# Nanobody variants against an actinomycete NTF2 family protein

The target is a nuclear transport factor 2 (NTF2) family protein from Actinomycetes, or possibly one domain of it. The site consists mostly of β-strands, flanked by a helical stretch and loops near both ends of the chain.

Target sequence: MKGASPPTSAASQHLLGNHRVEVSGDRARSLTYARVHHQGAGPFAGRSYECLGEYDDHWARTPAGWLLTSRVFAMTMSIGDVGVLQPG

Starting binder, a 122-residue nanobody (VHH): QVQLQESGGGLVQAGGSLRLSCAASGTPIGLKNVGWYRQAPGKEREFVATIDFLGMPIYADSVKGRFTISRDNAKNTVYLQMNSLKPEDTAVYYCAVSEGGEISLGGGWDYWGQGTQVTVSS

In silico complex, binder last:
Amino acid sequence: MKGASPPTSAASQHLLGNHRVEVSGDRARSLTYARVHHQGAGPFAGRSYECLGEYDDHWARTPAGWLLTSRVFAMTMSIGDVGVLQPG
Amino acid sequence: QVQLQESGGGLVQAGGSLRLSCAASGTPIGLKNVGWYRQAPGKEREFVATIDFLGMPIYADSVKGRFTISRDNAKNTVYLQMNSLKPEDTAVYYCAVSEGGEISLGGGWDYWGQGTQVTVSS
């Protein structure tokens, strides 16, 4: 990010797993575990935000392929400072 | 008074690149779903990409591998890096924001920008 203010988050990592998919005709549901870590930058250097949960996604079949129609992240745990995700 | 302002569009030859920006005011985009849509003349508006508050992207199949959505929370701005552009990518590109405490990509988007024109010549 050259020539701009530094971001409030320096790095992030998404660990996804255990994909489960149910297809019923033109609809589908997928469930995906996620562990998401954000490391702070700038005013949040030395702080982090981490959450664990599951993406619960719904899909519809179209001529162009499967289209995501909704996504809900069902958080089970969070640790740290959500301020890392806020604007500076 | 949420406002979204797209910029970065223009004319580019096939195979070229552009980066679109969506600068938001009146709402923090780091806690919301932000999406890009596009509309070519005579066609319905179509989904391009979205990024959730955790930074997880979703792409339409037609752009996957060529476009990258990203977010700069410090600037309250979302970007769409468009590489390997094709004439079929020609459209007005709109950004949109959905309100909520849980992330939902379905239903209506609450706020839309005015759009930025992207034209890809062959």

Numbering is sequential along each chain and follows no antibody scheme. All structures here are modeled, and every effect on binding is a prediction, not a measurement. Each variant makes one or more swaps in the incumbent, the best binder so far, and is compared with it.

## 1. S104→P

In a word, the prediction for S104→P is better. This CDR3 residue grazes target S70 as serine and target T69 as proline, while binder I103 gains contact with target R71. Proline restricts the backbone and may help settle the loop against the target strand. The variant becomes the incumbent.

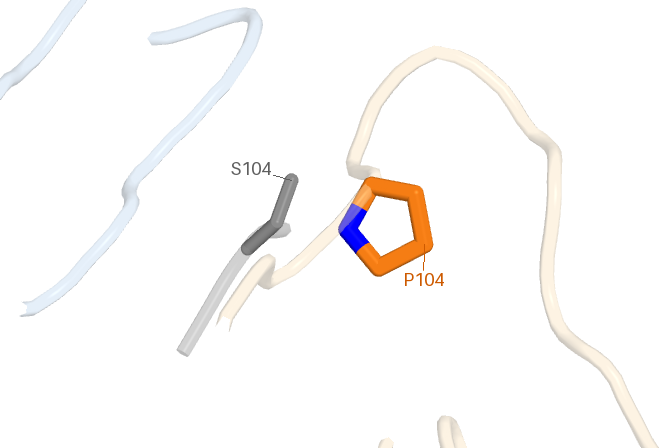
S104→P, with the old binder laid onto the new pose, the old side chain gray and the new one orange; target residues, blue in the close-ups, are too distant to appear here. Only one of the repeated predictions is pictured each time, with dashes for its possible hydrogen bonds; the text counts only contacts that most of the models share.

## 2. L54→F

The binder is changed by L54→F, and a large impairment of binding is predicted. In CDR2, L54 nestles against target V36, C51 and F73, while its backbone hydrogen-bonds to target H14 and H38. Phenylalanine yields no reliable pose. It is also hydrophobic, so its larger, flatter shape is the likelier problem.

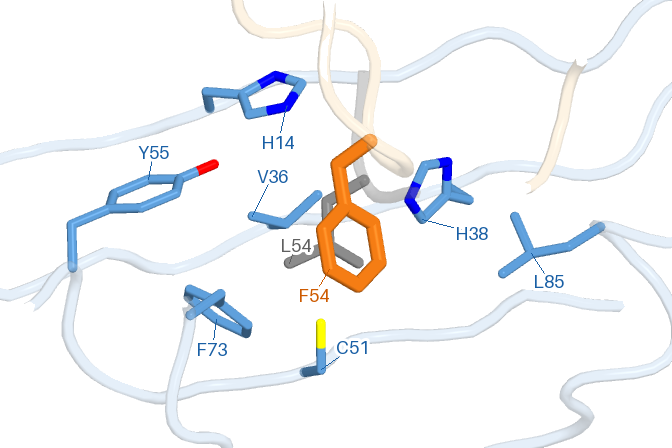
L54→F with target H14, V36, H38, C51 and F73.

## 3. L105→T

With L105→T in place, the target is predicted to be engaged far worse than by the incumbent. L105 in CDR3 rests on target L68 and T69 and makes a backbone-to-backbone hydrogen bond with T69. The variant cannot be placed with confidence. Threonine, shorter and more polar, probably covers target L68 poorly.

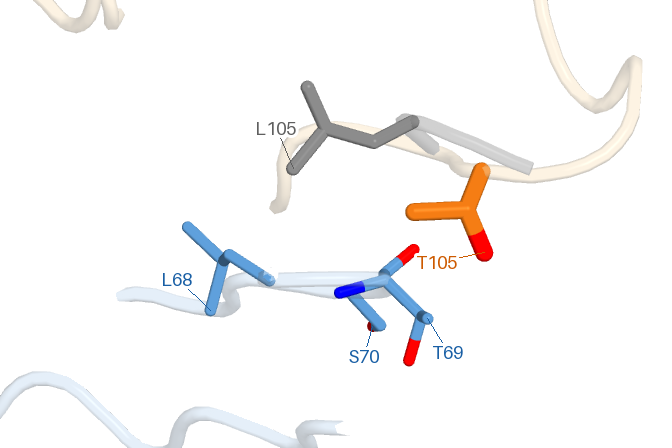
L105→T, laid onto the earlier design's pose, with target L68, T69 and S70.

## 4. F53→V + L54→E

Given F53→V + L54→E, the model expects greatly diminished binding. Binder F53 lies against target F73 and M75, next to the pocket that holds L54. No dependable pose remains. Valine offers less surface and glutamate brings charge to a largely nonpolar patch, but their effects cannot be separated.

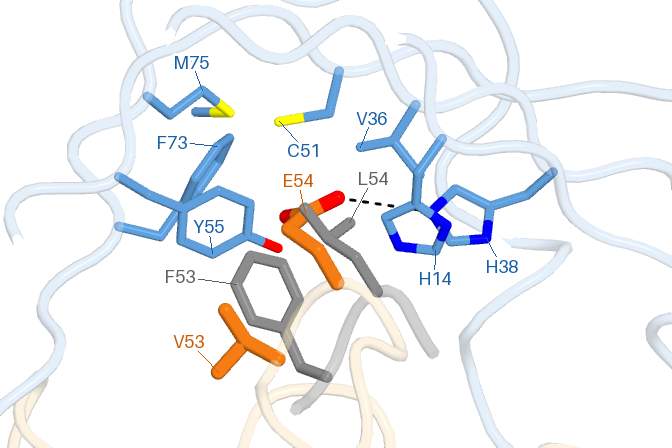
F53→V + L54→E with target V36, H38, C51, F73 and M75.

## 5. M56→F

M56→F can be summed up as far worse for predicted binding. The CDR2 methionine fits against target H14, L16 and Y55, whereas the phenylalanine variant has no convincing placement. A flexible, unbranched chain may follow this surface in a way that a rigid ring cannot.

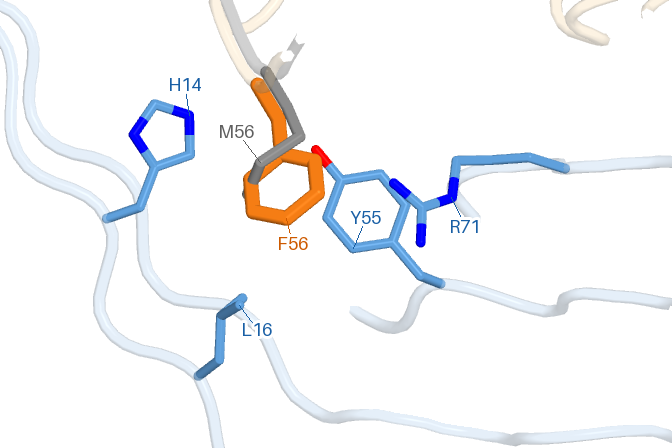
M56→F with target H14, L16, Y55 and R71.

## 6. I103→D

The swap is I103→D, and what follows is a severe impairment of predicted binding. I103 in CDR3 lies along target R71, and their backbones share a hydrogen bond. Aspartate might seem a natural partner for arginine, yet the pose becomes uncertain. Isoleucine favors an extended backbone much more than aspartate does, which may matter for this strand-like pairing.

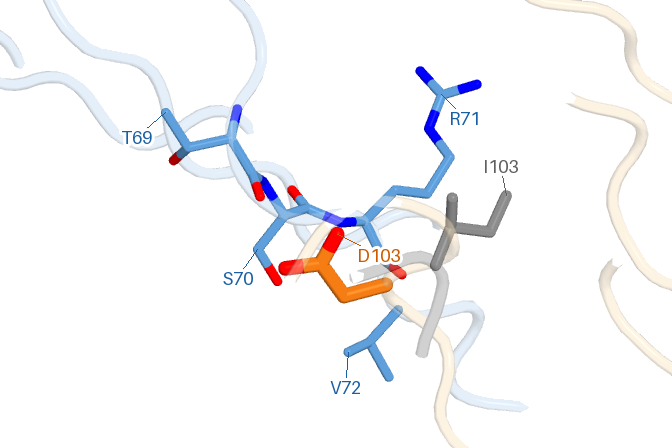
I103→D, laid onto the earlier design's pose, with target T69, S70, R71 and V72.

## 7. I103→F

With I103→F, modeled engagement is far worse than the incumbent's. No trustworthy pose emerges to show whether the pairing with target R71 survives. Hydrophobicity alone seems insufficient here, and isoleucine's compact, β-branched shape may be what suits the position.

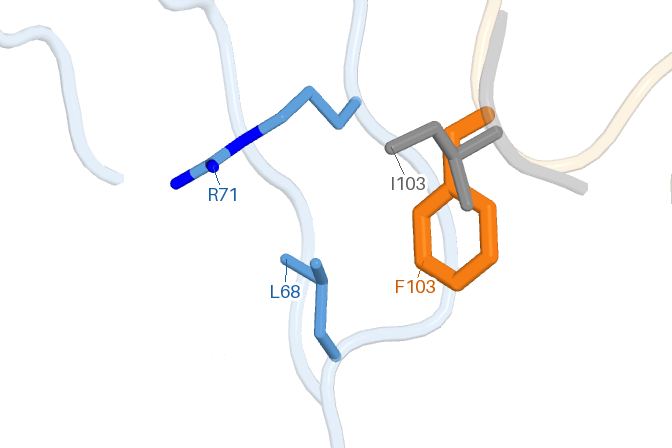
I103→F with target L68 and R71.

## 8. L54→S

Given L54→S, binding is expected to diminish. The model does not settle on a pose. Serine is small and polar, so it presumably cannot fill the space leucine occupies among target V36, C51 and F73.

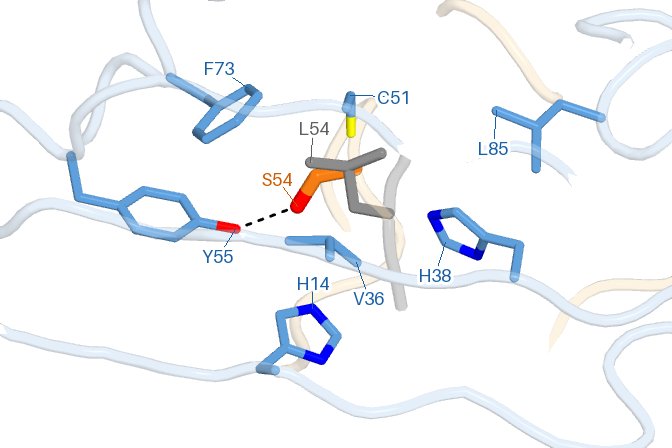
L54→S with target H14, V36, H38, C51 and F73.

## 9. E102→L

The word for the predicted effect of E102→L is neutral. In CDR3, glutamate hydrogen-bonds to target S70 and leans on V72. Leucine keeps the V72 contact and loses the hydrogen bond, while binder L105 picks up contact with S70. The trade appears roughly even, and the incumbent keeps E102.

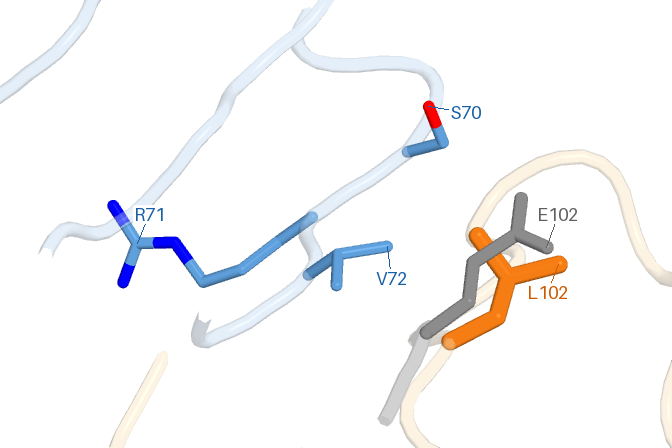
E102→L with target S70, R71 and V72.

## 10. G30→N + I103→H

The binder takes G30→N + I103→H, and predicted binding is heavily impaired. G30 in CDR1 only skims target L85, while I103 pairs with target R71. The variant has no credible pose. The earlier swaps at 103 make histidine a suspect, but losing glycine's backbone freedom could also contribute.

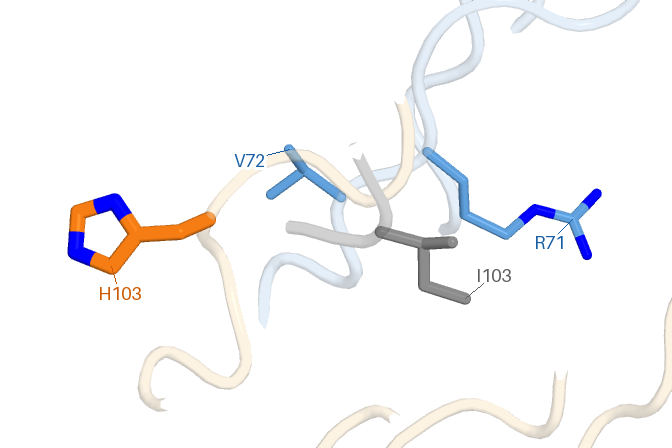
I103→H, laid onto the earlier design's pose, with target R71 and V72.

## 11. L54→I

With L54→I in place, the target is engaged worse than by the incumbent, according to the model. Leucine's fit against target V36, C51 and F73 gives way to an uncertain pose. Isoleucine has the same volume but branches nearer the backbone, which suggests that this pocket is sensitive to shape.

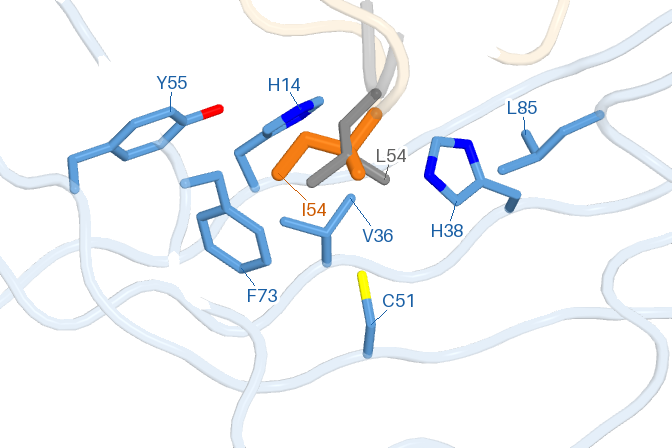
L54→I with target H14, V36, H38, C51 and F73.

## 12. P104→D

Given P104→D, the model expects improved binding. Proline brushes target T69, and aspartate brushes both T69 and S70. Binder I103 loses its side-chain packing against target R71, so that contact seems dispensable. These contacts do not explain the gain. D104 is carried forward.

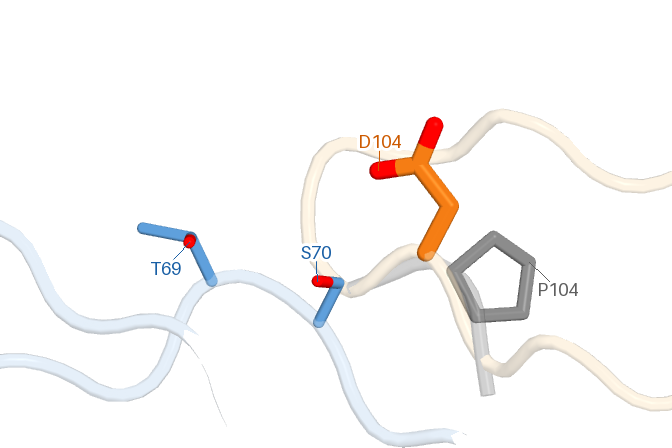
P104→D with target T69 and S70.

## 13. V34→L + G101→N

Summed up, the prediction for V34→L + G101→N is far better. Binder position 34 in CDR1 has no lasting target contact before or after, and position 101 in CDR3 stays in only light contact with target R71, V72 and F73. The benefit may be indirect, through better support for the loops, and neither swap can be credited alone. Both join D104 in the incumbent.

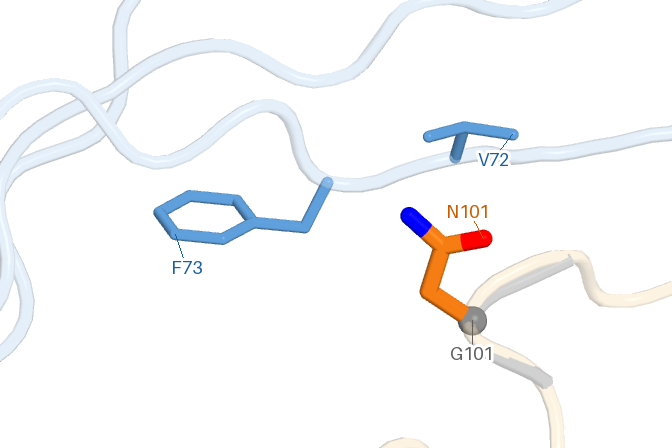
G101→N with target V72 and F73.

## 14. D104→S

D104→S restores the starting residue, and the predicted result is impairment. Aspartate grazes target T69, and serine grazes T69 and S70. The preference for aspartate agrees with the earlier swaps here, although such faint contacts leave its cause unclear.

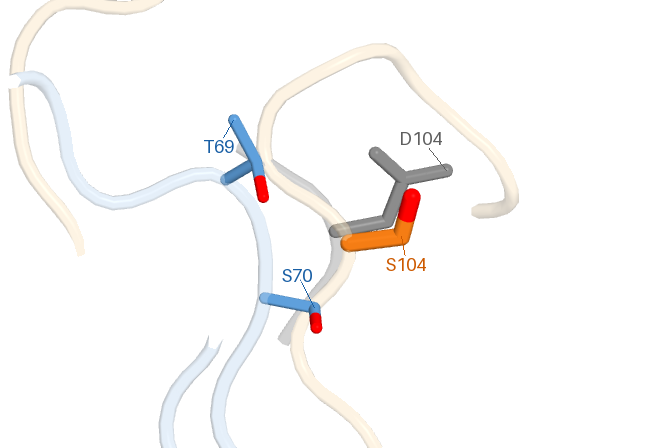
D104→S with target T69 and S70.

## 15. G30→Y

With G30→Y, predicted engagement is worse than the incumbent's. Glycine hardly reaches target L85 and Q86, whereas tyrosine presses against both and hydrogen-bonds to Q86. However, binder L31 loses its contacts with the same two residues. The ring appears to displace a neighbor that serves this patch better.

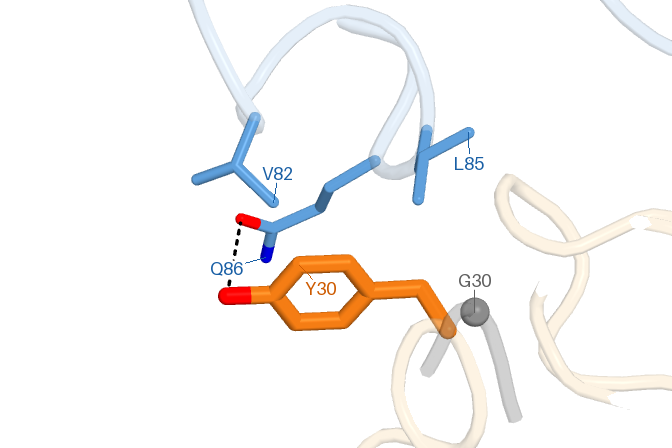
G30→Y with target V82, L85 and Q86.

## 16. L54→H

Given L54→H, the expectation is diminished binding. Histidine still meets target V36, C51 and F73 and keeps the backbone hydrogen bond to H14. It also lies against H14 and H38, and a side-chain hydrogen bond to H38 replaces the backbone one. Binder F53 loses target M75, suggesting that the loop shifts to accommodate the ring.

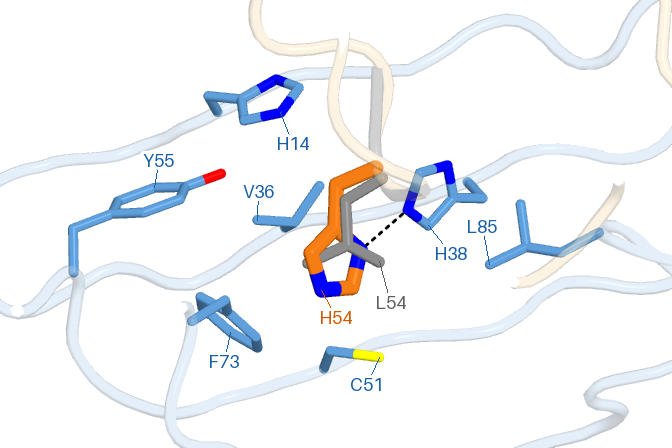
L54→H with target H14, V36, H38, C51 and F73.

## 17. L54→F

The binder is again changed by L54→F, now with L34, N101 and D104 present, and a large impairment is predicted. This time there is a pose to read: phenylalanine keeps both backbone hydrogen bonds and the contacts with target V36, C51 and F73, and also reaches target L85. The contacts do not account for the drop, though the ring may be a strained fit.

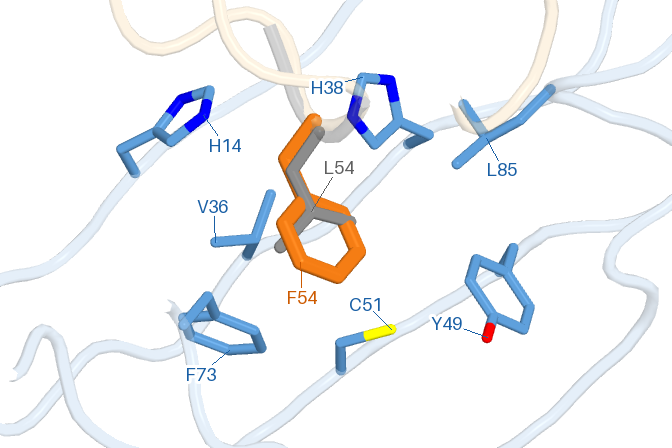
L54→F with target V36, H38, Y49, C51, F73 and L85.

## 18. L54→A

With L54→A in place, the model has the target engaged far worse than by the incumbent. Alanine retains target V36 and the backbone bond to H14 but gives up C51, F73 and the bond to H38. Binder F53 also loses target M75. Binder P28 gains contact with target P87, and the M56 backbone bonds to target H14, but these apparently cannot offset an underfilled pocket.

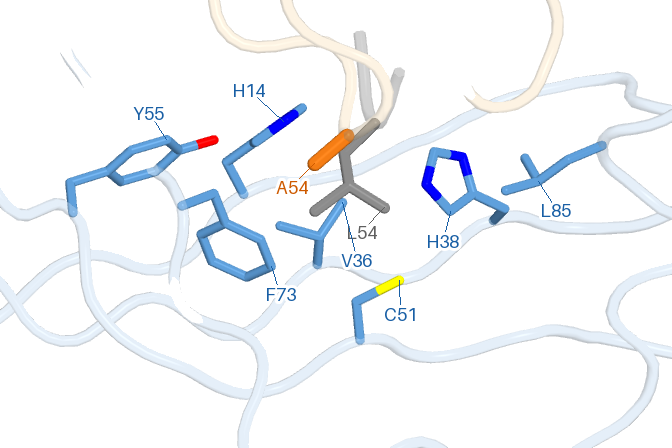
L54→A with target H14, V36, H38, C51 and F73.

## 19. M56→H + I58→E

Given M56→H + I58→E, the model expects sharply diminished binding. At 56, histidine keeps target L16 and Y55 but loses H14. At 58, also in CDR2, isoleucine rests on target L68 and R71, while glutamate touches W59 and L68 and forms a salt bridge with R71.

Elsewhere, binder N101 gains hydrogen bonds to the backbone of target F73, while binder F53 loses target M75 and E102 loses target S70. The new polar bonds may not repay the lost packing, but neither swap is tested alone.

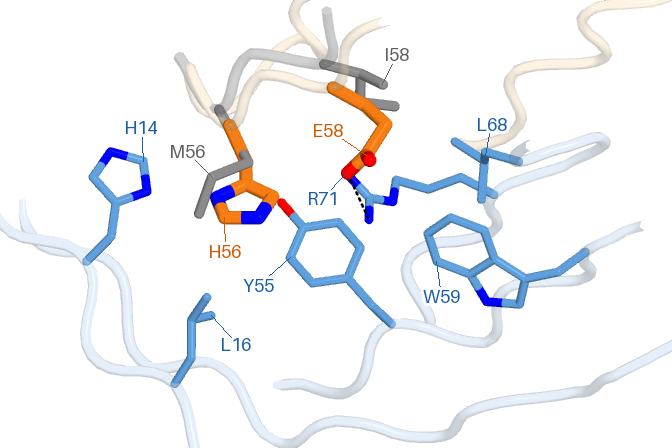
M56→H + I58→E with target H14, L16, Y55, W59, L68 and R71.

## The final design

The best design overall is variant 13, which differs from the start by V34→L + G101→N + S104→D. It is predicted to bind far better than the starting nanobody, and its modeled interface is moderately confident.

Final sequence: QVQLQESGGGLVQAGGSLRLSCAASGTPIGLKNLGWYRQAPGKEREFVATIDFLGMPIYADSVKGRFTISRDNAKNTVYLQMNSLKPEDTAVYYCAVSEGNEIDLGGGWDYWGQGTQVTVSS

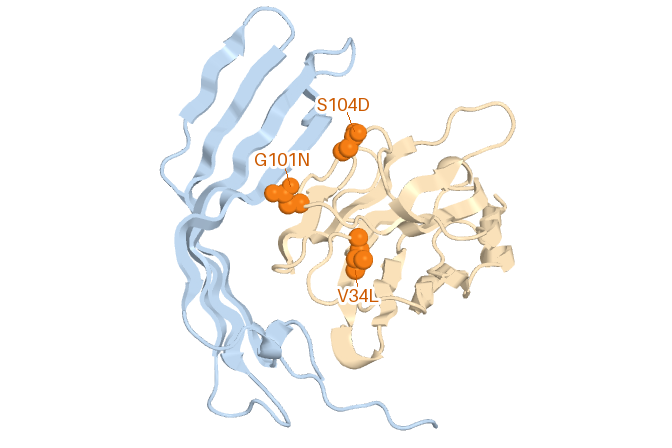
The whole final complex, with the target pale blue, the binder pale orange and side chains that differ from the start as orange spheres.

## What this target wants from a binder

In CDR2, the predictions favor leucine at 54, filling the pocket of target V36, C51 and F73 while its backbone bonds to H14 and H38. They also favor flexible M56 against target H14, L16 and Y55. Aromatic F53 covers target F73 and M75, and I58 lies on L68 and R71, though both are changed only in double swaps. Binder D52 hydrogen-bonds to target Y55 and is untested.

In CDR3, the predictions favor β-branched I103 and hydrophobic L105, whose backbones pair with target R71 and T69. Position 102 accepts glutamate or leucine. In CDR1, glycine at 30 appears to leave room for L31 to reach target V82, L85 and Q86. The gains come from positions with little or no target contact: aspartate at 104, and L34 together with N101.

The predictions argue against smaller, larger, polar or differently branched replacements for L54, rings at 56 or 103, aspartate at 103, threonine at 105 and tyrosine at 30. They also caution against judging a variant by a new hydrogen bond or salt bridge, especially when existing packing is lost.